Interviewer: The target is DNA polymerase III subunit delta from Rhodobacterales: MTDARDPLHSLRRPRLLVQAARHGQASYRRERDLRRIAGAQAMPGPVLPALLDAEAALEQTRKTGDAGYDIARHVEVLIALMAEARRLPAPA

The starting minibinder is: QNKEIVKLFIKLLKLLKKKGALSKAEFKKEAKKILKKLRKLVKASGDDEDEDIVNDIENTFLAIIAMLNGDDDEDLLSKSKKKKK

Computed backbone of the complex, before any changes:
């Protein structure tokens, strides 16, 4: 079932990646996982746009068959994307 | 079937996070076991999209396994046994 309000639906990513990300929601720890995604530096600016940029870069490496494609990180970013999208419309 | 495919895929993702915590032999053994089962289920499902994703994660594991084989210092122990003979 597809809901236009689901941010992962509009990205049209492979079902297996989306389902793995959905399963990983229970283990999501916001501060730890966002820091892991951002690396040594905090994310510049708003979290959700930064996650979308990171996800787009990973998808590009997947589509081009880049040897550097990090599928585990791709799922990690998708987990955070879903979790952060759920914080809308009550971000506080 | 679909639930088992997702479960095995997630197992592989967790195994990637544990790469440094497992011995080379243990990592190879677990990776091969899970990939074989996952590939069989995905082939039976006939889902080309799932097969593409399994190819991606399999390539990741094969690259890691190839690096582990090329960086295998355990051959020094085998040479010691040959010398002992």
């Amino acid at each position: 079932m597809t809901d236009a309000r689901d941010p992962l639906h509009s990205l049209r990513r492979p079902r297996l990646l989306v389902q793995a990300a959905r399963h990983g929601q229970a283990s999501y720890r916001r501060e730890r996982d966002l820091r892991r995604i951002a690396g040594a530096q905090a994310m510049p600016g708003p979290v959700l746009p930064a996650l979308l940029d990171a996800e787009a870069a990973l998808e590009q490496t997947r589509k081009t068959g880049d040897a550097g494609y990090d599928i585990a990180r791709h799922v990690e970013v998708l987990i955070a994307l879903m979790a952060e999208a759920r914080r809308l419309p009550a971000p506080a | 079937q679909n639930k088992e495919i997702v479960k095995l895929f997630i197992k592989l993702l967790k195994l990637l996070k544990k790469k440094g915590a497992l011995s080379k032999a243990e990592f190879k053994k677990e990776a091969k076991k899970i990939l074989k089962k996952l590939r069989k289920l995905v082939k039976a499902s006939g889902d080309d999209e799932d097969e593409d994703i399994v190819n991606d994660i399999e390539n990741t594991f094969l690259a890691i396994i190839a690096m582990l084989n090329g960086d295998d210092d355990e051959d020094l122990l085998s040479k010691s046994k040959k010398k002992k003979k």

Designer: Every structure here, and every gain, loss or neutral effect, is a computed estimate rather than a measurement.

Interviewer: What does I5L+L16F do to the binder?

Designer: It is predicted to be harmful. In the binder's first helix, L5 rests on target L16 as I5 does. The binder's own L16 only grazes target I71 and A72, and F16 grazes just A72. Binder I53 gains contact with I71, so these small shifts don't explain the loss.

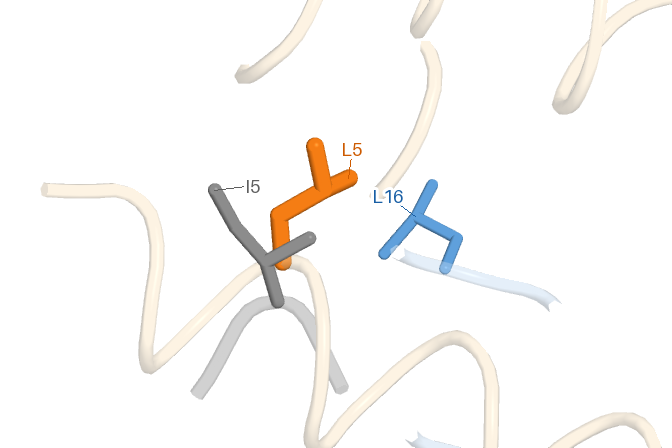
I5L beside target L16, with the old side chain gray, the new one orange and target residues blue. The close-ups each come from a single predicted structure, whose polar contacts are dashed; only those that persist from model to model count as bonds in the text.

Interviewer: And V6F+E49T+D50E?

Designer: That scores far below the template, our running best, and has no reliable bound structure. In the template, V6 touches target L16 and Q19. In the third helix, E49 lies against target P14 and hydrogen-bonds to R15's backbone, while D50 forms a salt bridge with R15. Added bulk or disturbed polar contacts could be responsible.

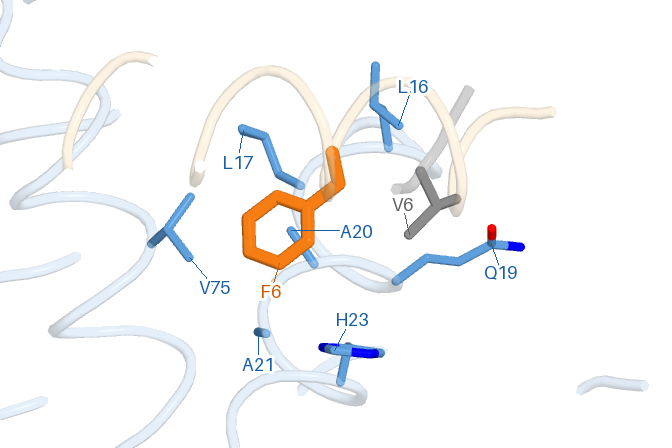
V6F overlaid on the template's pose, near target L16, Q19 and H23.

Interviewer: How does F9L+D50Y+V54L fare?

Designer: It is expected to be a much weaker binder, with no dependable placement. Binder F9 normally fills a hydrophobic patch formed by target L16, L17, A20, I71 and V75. Leucine may cover it less fully, and tyrosine lacks D50's charge for target R15. Binder V54 has no consistent target contact.

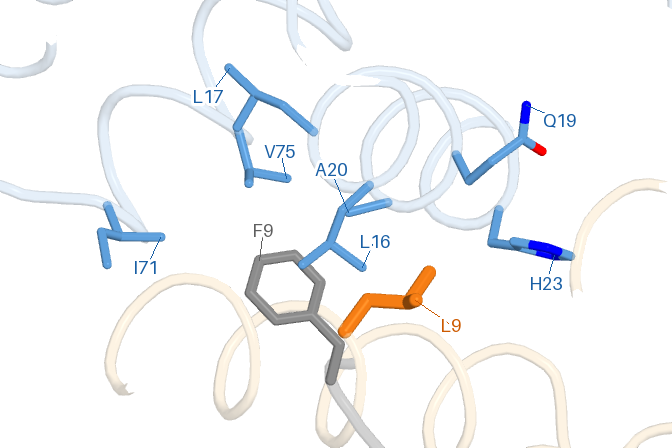
F9L among target L16, L17, A20, I71 and V75.

Interviewer: What about L13G+V54T?

Designer: It underperforms badly in silico, leaving the pose uncertain. Binder L13 nestles against target I71, A72 and V75, and glycine removes that side chain. Both glycine and threonine are also poorer helix formers than leucine, so the fold may suffer too.

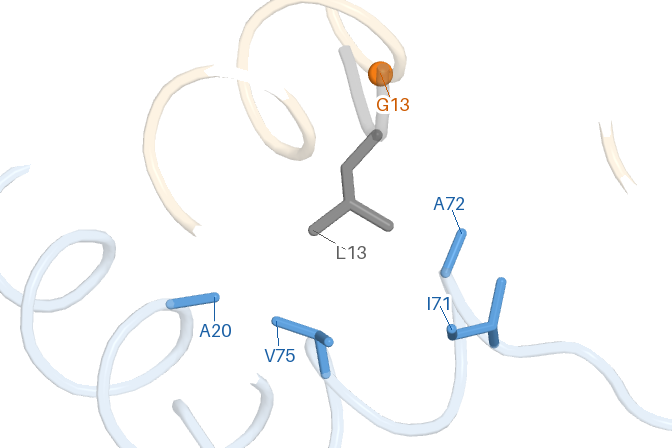
L13G superimposed on the template's pose, facing target I71, A72 and V75.

Interviewer: Next is I10V+D47E.

Designer: The pair is predicted to be harmless, with no real gain, so the template stays. Binder V10 keeps isoleucine's contacts with target A20 and H23, and E47, in a loop, keeps the salt bridge to target R15. Both preserve the original chemistry.

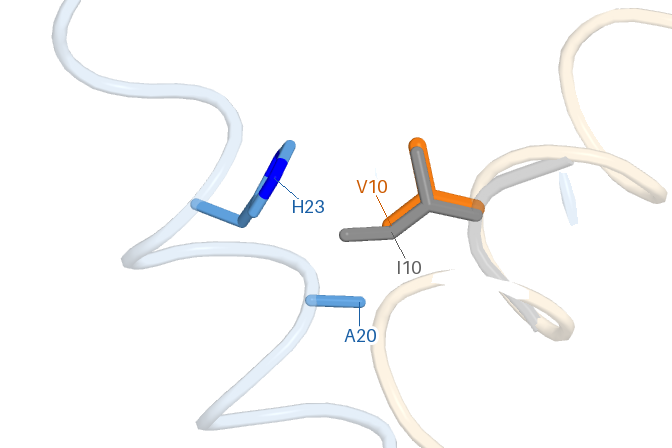
I10V against target A20 and H23.

Interviewer: And I10V+D47F+D56W?

Designer: That is predicted to diminish binding. V10's contacts hold, but F47 trades the salt bridge for packing on target R15 and L16, and position 56 moves from target Y69 to I71. Binder D52 gains a salt bridge with target R62, yet E49 loses its hold on P14 and R15, and I57 loses I71. Since I10V seemed tolerated earlier, I suspect the aromatics.

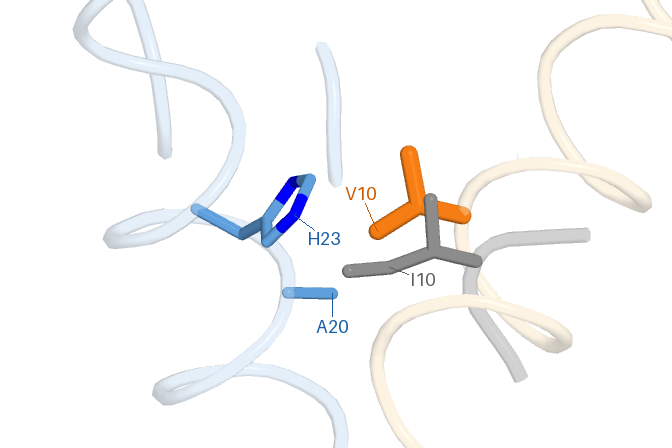
I10V with target A20 and H23.

Interviewer: What happens with I5W+I10H?

Designer: It is predicted to be very harmful, and no convincing complex emerges. Tryptophan may be too large where I5 meets target L16, and histidine brings polarity to a contact with target A20 and H23. Either could be the cause.

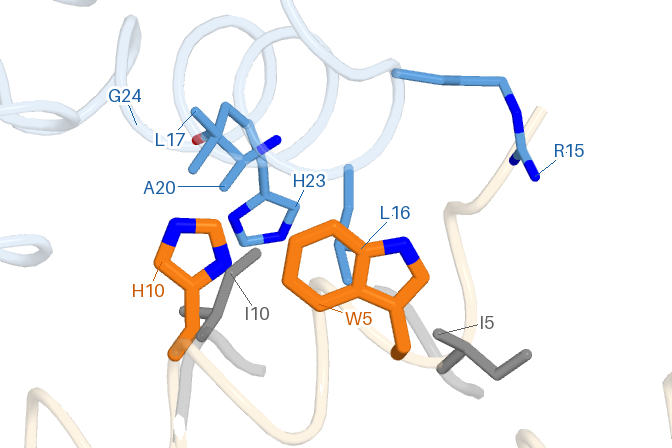
I5W+I10H placed on the template's pose, near target L16, A20 and H23.

Interviewer: How about V6T+F9M?

Designer: This scores far below the template, without a trustworthy pose. Threonine puts a hydroxyl beside target L16, while methionine replaces a flat, rigid ring with a flexible chain. Both could loosen the hydrophobic packing.

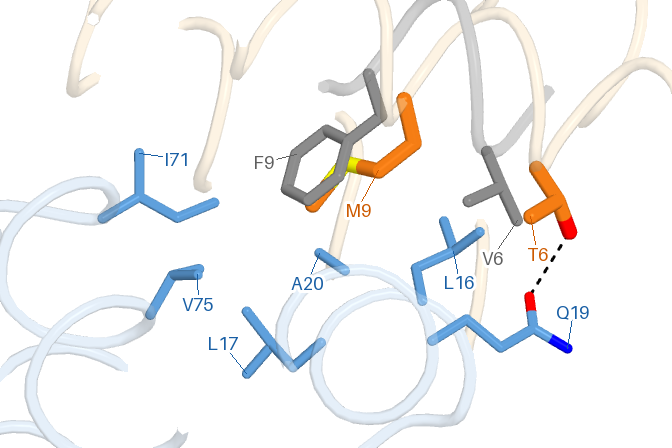
V6T+F9M near target L16, L17, Q19 and A20.

Interviewer: Now I5V+F9Y.

Designer: I expect a much weaker binder, and its position on the target is unresolved. Tyrosine keeps the ring, but its hydroxyl may lack a partner in that greasy patch. Valine also offers less surface to target L16.

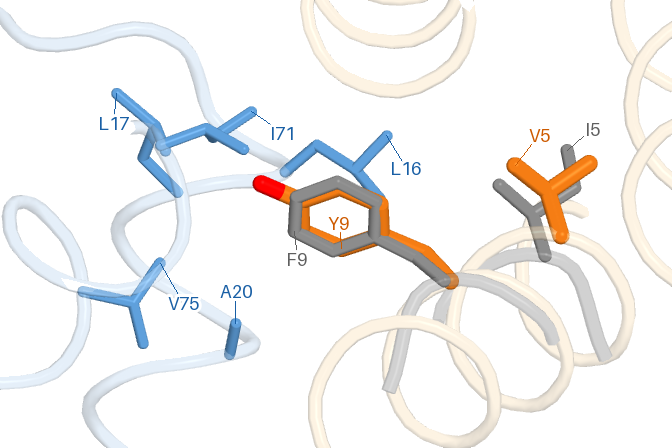
I5V+F9Y beside target L16, L17, I71 and V75.

Interviewer: What does I5M+V54E give?

Designer: It underperforms heavily in silico and finds no clear pose. Methionine could still suit target L16, and V54 has no regular target contact, so the contacts explain little. A charge at 54 might disturb the binder's own packing.

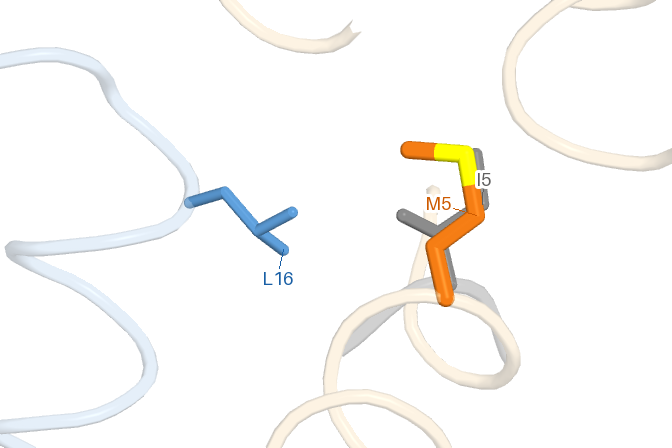
I5M next to target L16.

Interviewer: And F9M+L16Y?

Designer: Binding is predicted to diminish sharply, with no credible docked structure. The F9 ring is gone again, and the binder's L16, at the fringe near target I71 and A72, becomes bulkier. This round cannot separate the two effects.

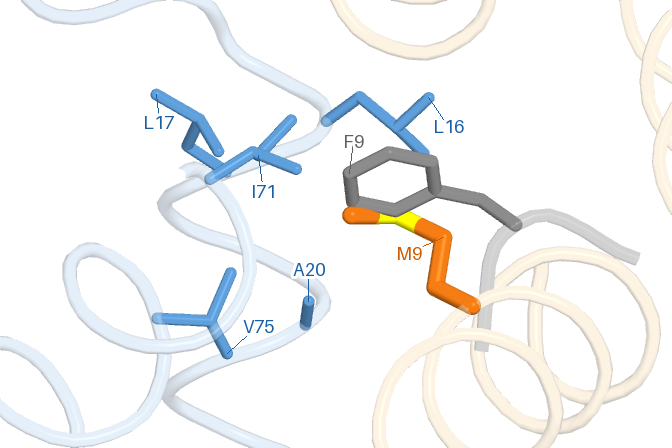
F9M facing target L16, L17, A20, I71 and V75.

Interviewer: What about V6Y+I10F?

Designer: It scores below the template. Binder Y6 leaves target L16 and lies on Q19 and H23, while F10 leaves A20 for H23 and G24. Binder E49 also loses its hydrogen bond to target R15's backbone. The rings seem too large to sit where the smaller side chains do.

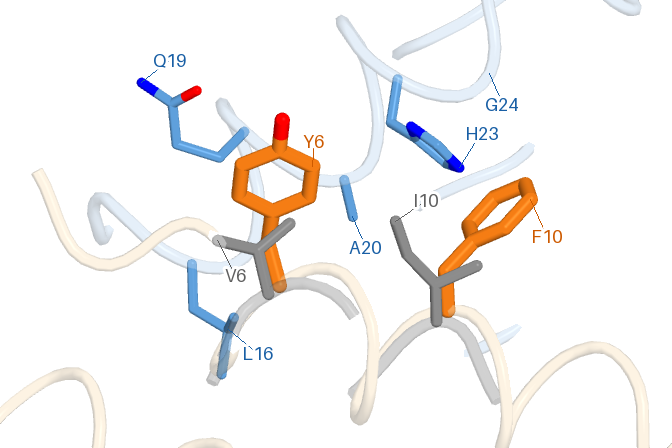
V6Y+I10F along target L16, Q19, A20, H23 and G24.

Interviewer: How does S23T+I57A do?

Designer: It outperforms the template in silico and replaces it. Binder position 23, in a loop, has no lasting target contact either way. A57 still touches target I71, while binder T60 now packs against target D70 and hydrogen-bonds to Y69's backbone. E49 adds a salt bridge with target R15. The smaller alanine may let the third helix settle closer, though neither mutation appears alone.

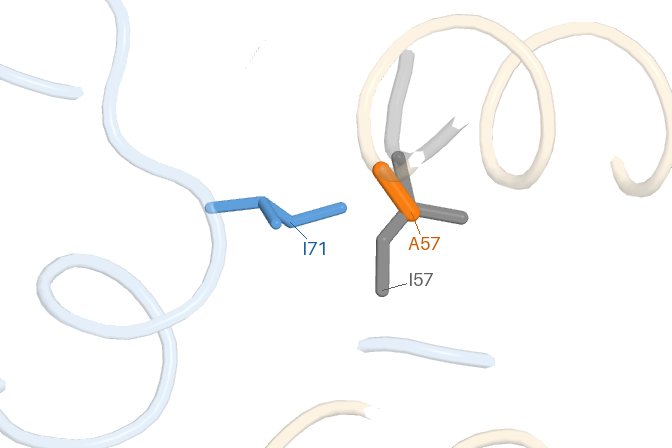
I57A beside target I71.

Interviewer: On that template, what about F9M+K17N+E49F?

Designer: It is predicted to be very harmful, with no settled pose. Asparagine removes binder K17's positive charge near target R36, which might ease repulsion. But the F9 ring goes, and phenylalanine cannot make E49's salt bridge or side-chain hydrogen bond to target R15.

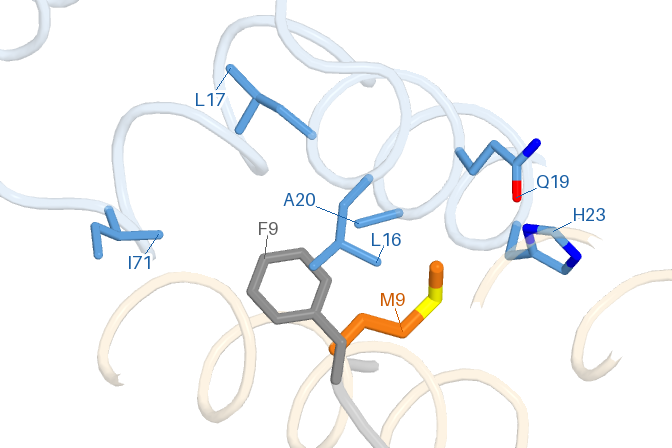
F9M near target L16, L17, A20 and I71.

Interviewer: And K17T+E49R?

Designer: That is expected to be a far weaker binder. T17 only brushes target A72, which the binder's L16 now packs against. R49 loses glutamate's contacts with target P14 and R15 and places a positive charge near R15. That repulsion is a plausible cause.

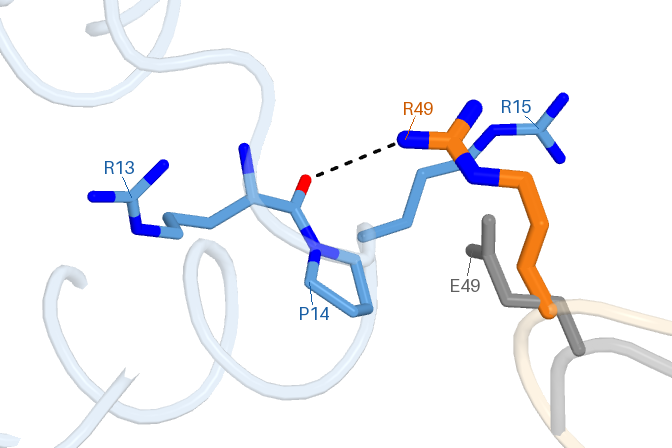
E49R near target R13, P14 and R15.

Interviewer: What of K17E+E49K?

Designer: It scores far below the template, and the binding mode is uncertain. Lysine at 49 would again face target R15 with a like charge. Glutamate at 17 might suit target R36, but target E76 is also nearby.

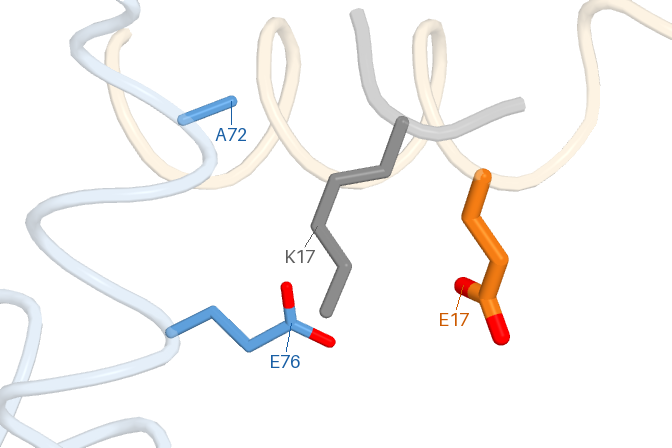
K17E set onto the template's pose, near target A72 and E76.

Interviewer: And I10V+K14R+T60R?

Designer: That is predicted to boost binding, and it becomes the template. V10 retains target A20 and H23, and binder position 14 makes no persistent target contact before or after. R60 gives up threonine's hydrogen bonds to the backbone of target Y69 and I71, but still packs on D70 and I71 and adds a salt bridge with D70. Binder A57 loses its contact with I71. The new charge pair may explain the gain, but it isn't isolated.

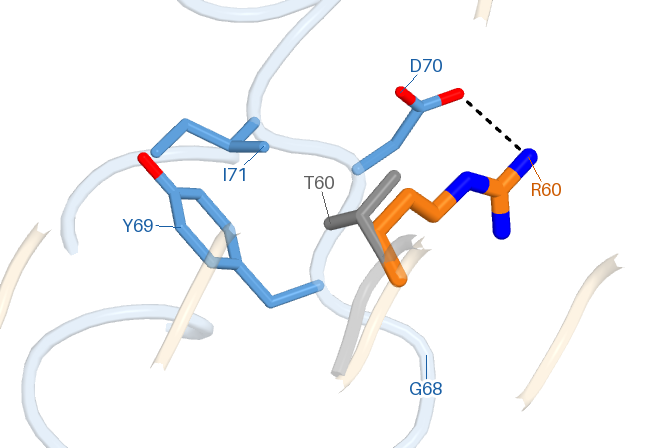
T60R beside target G68, Y69, D70 and I71.

Interviewer: Which design is best overall?

Designer: The one carrying I10V+K14R+S23T+I57A+T60R, which outperforms the start in silico and has a confidently modelled interface: QNKEIVKLFVKLLRLLKKKGALTKAEFKKEAKKILKKLRKLVKASGDDEDEDIVNDAENRFLAIIAMLNGDDDEDLLSKSKKKKK

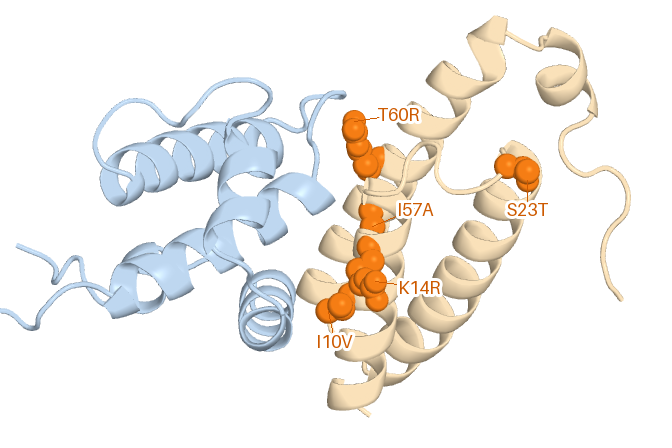
The final complex, with the target pale blue, the binder pale orange and side chains that differ from the start as orange spheres.

Interviewer: So what does this target want from a binder?

Designer: The predictions favor close hydrophobic packing with matching charges around it. Binder F9 covers target L16, L17, A20 and I71, L13 meets I71, A72 and V75, and I53 sits on P14, L16 and L17. Modest aliphatic side chains suit binder positions 5, 6 and 10, and alanine at 57 accompanies a gain.

At the edges, they favor glutamate at 49 for target R15 and arginine at 60 for target D70. Binder D56 rests on target Y69, and K17, though near target R36, forms a salt bridge with E76 in the final model.

They disfavor replacing F9, stripping L13, putting a positive charge at 49, or adding rings at 5, 6, 10 or 16. Every change at 54 also accompanies a large loss. Because the mutations come in combinations, the lesson for any single position remains an inference.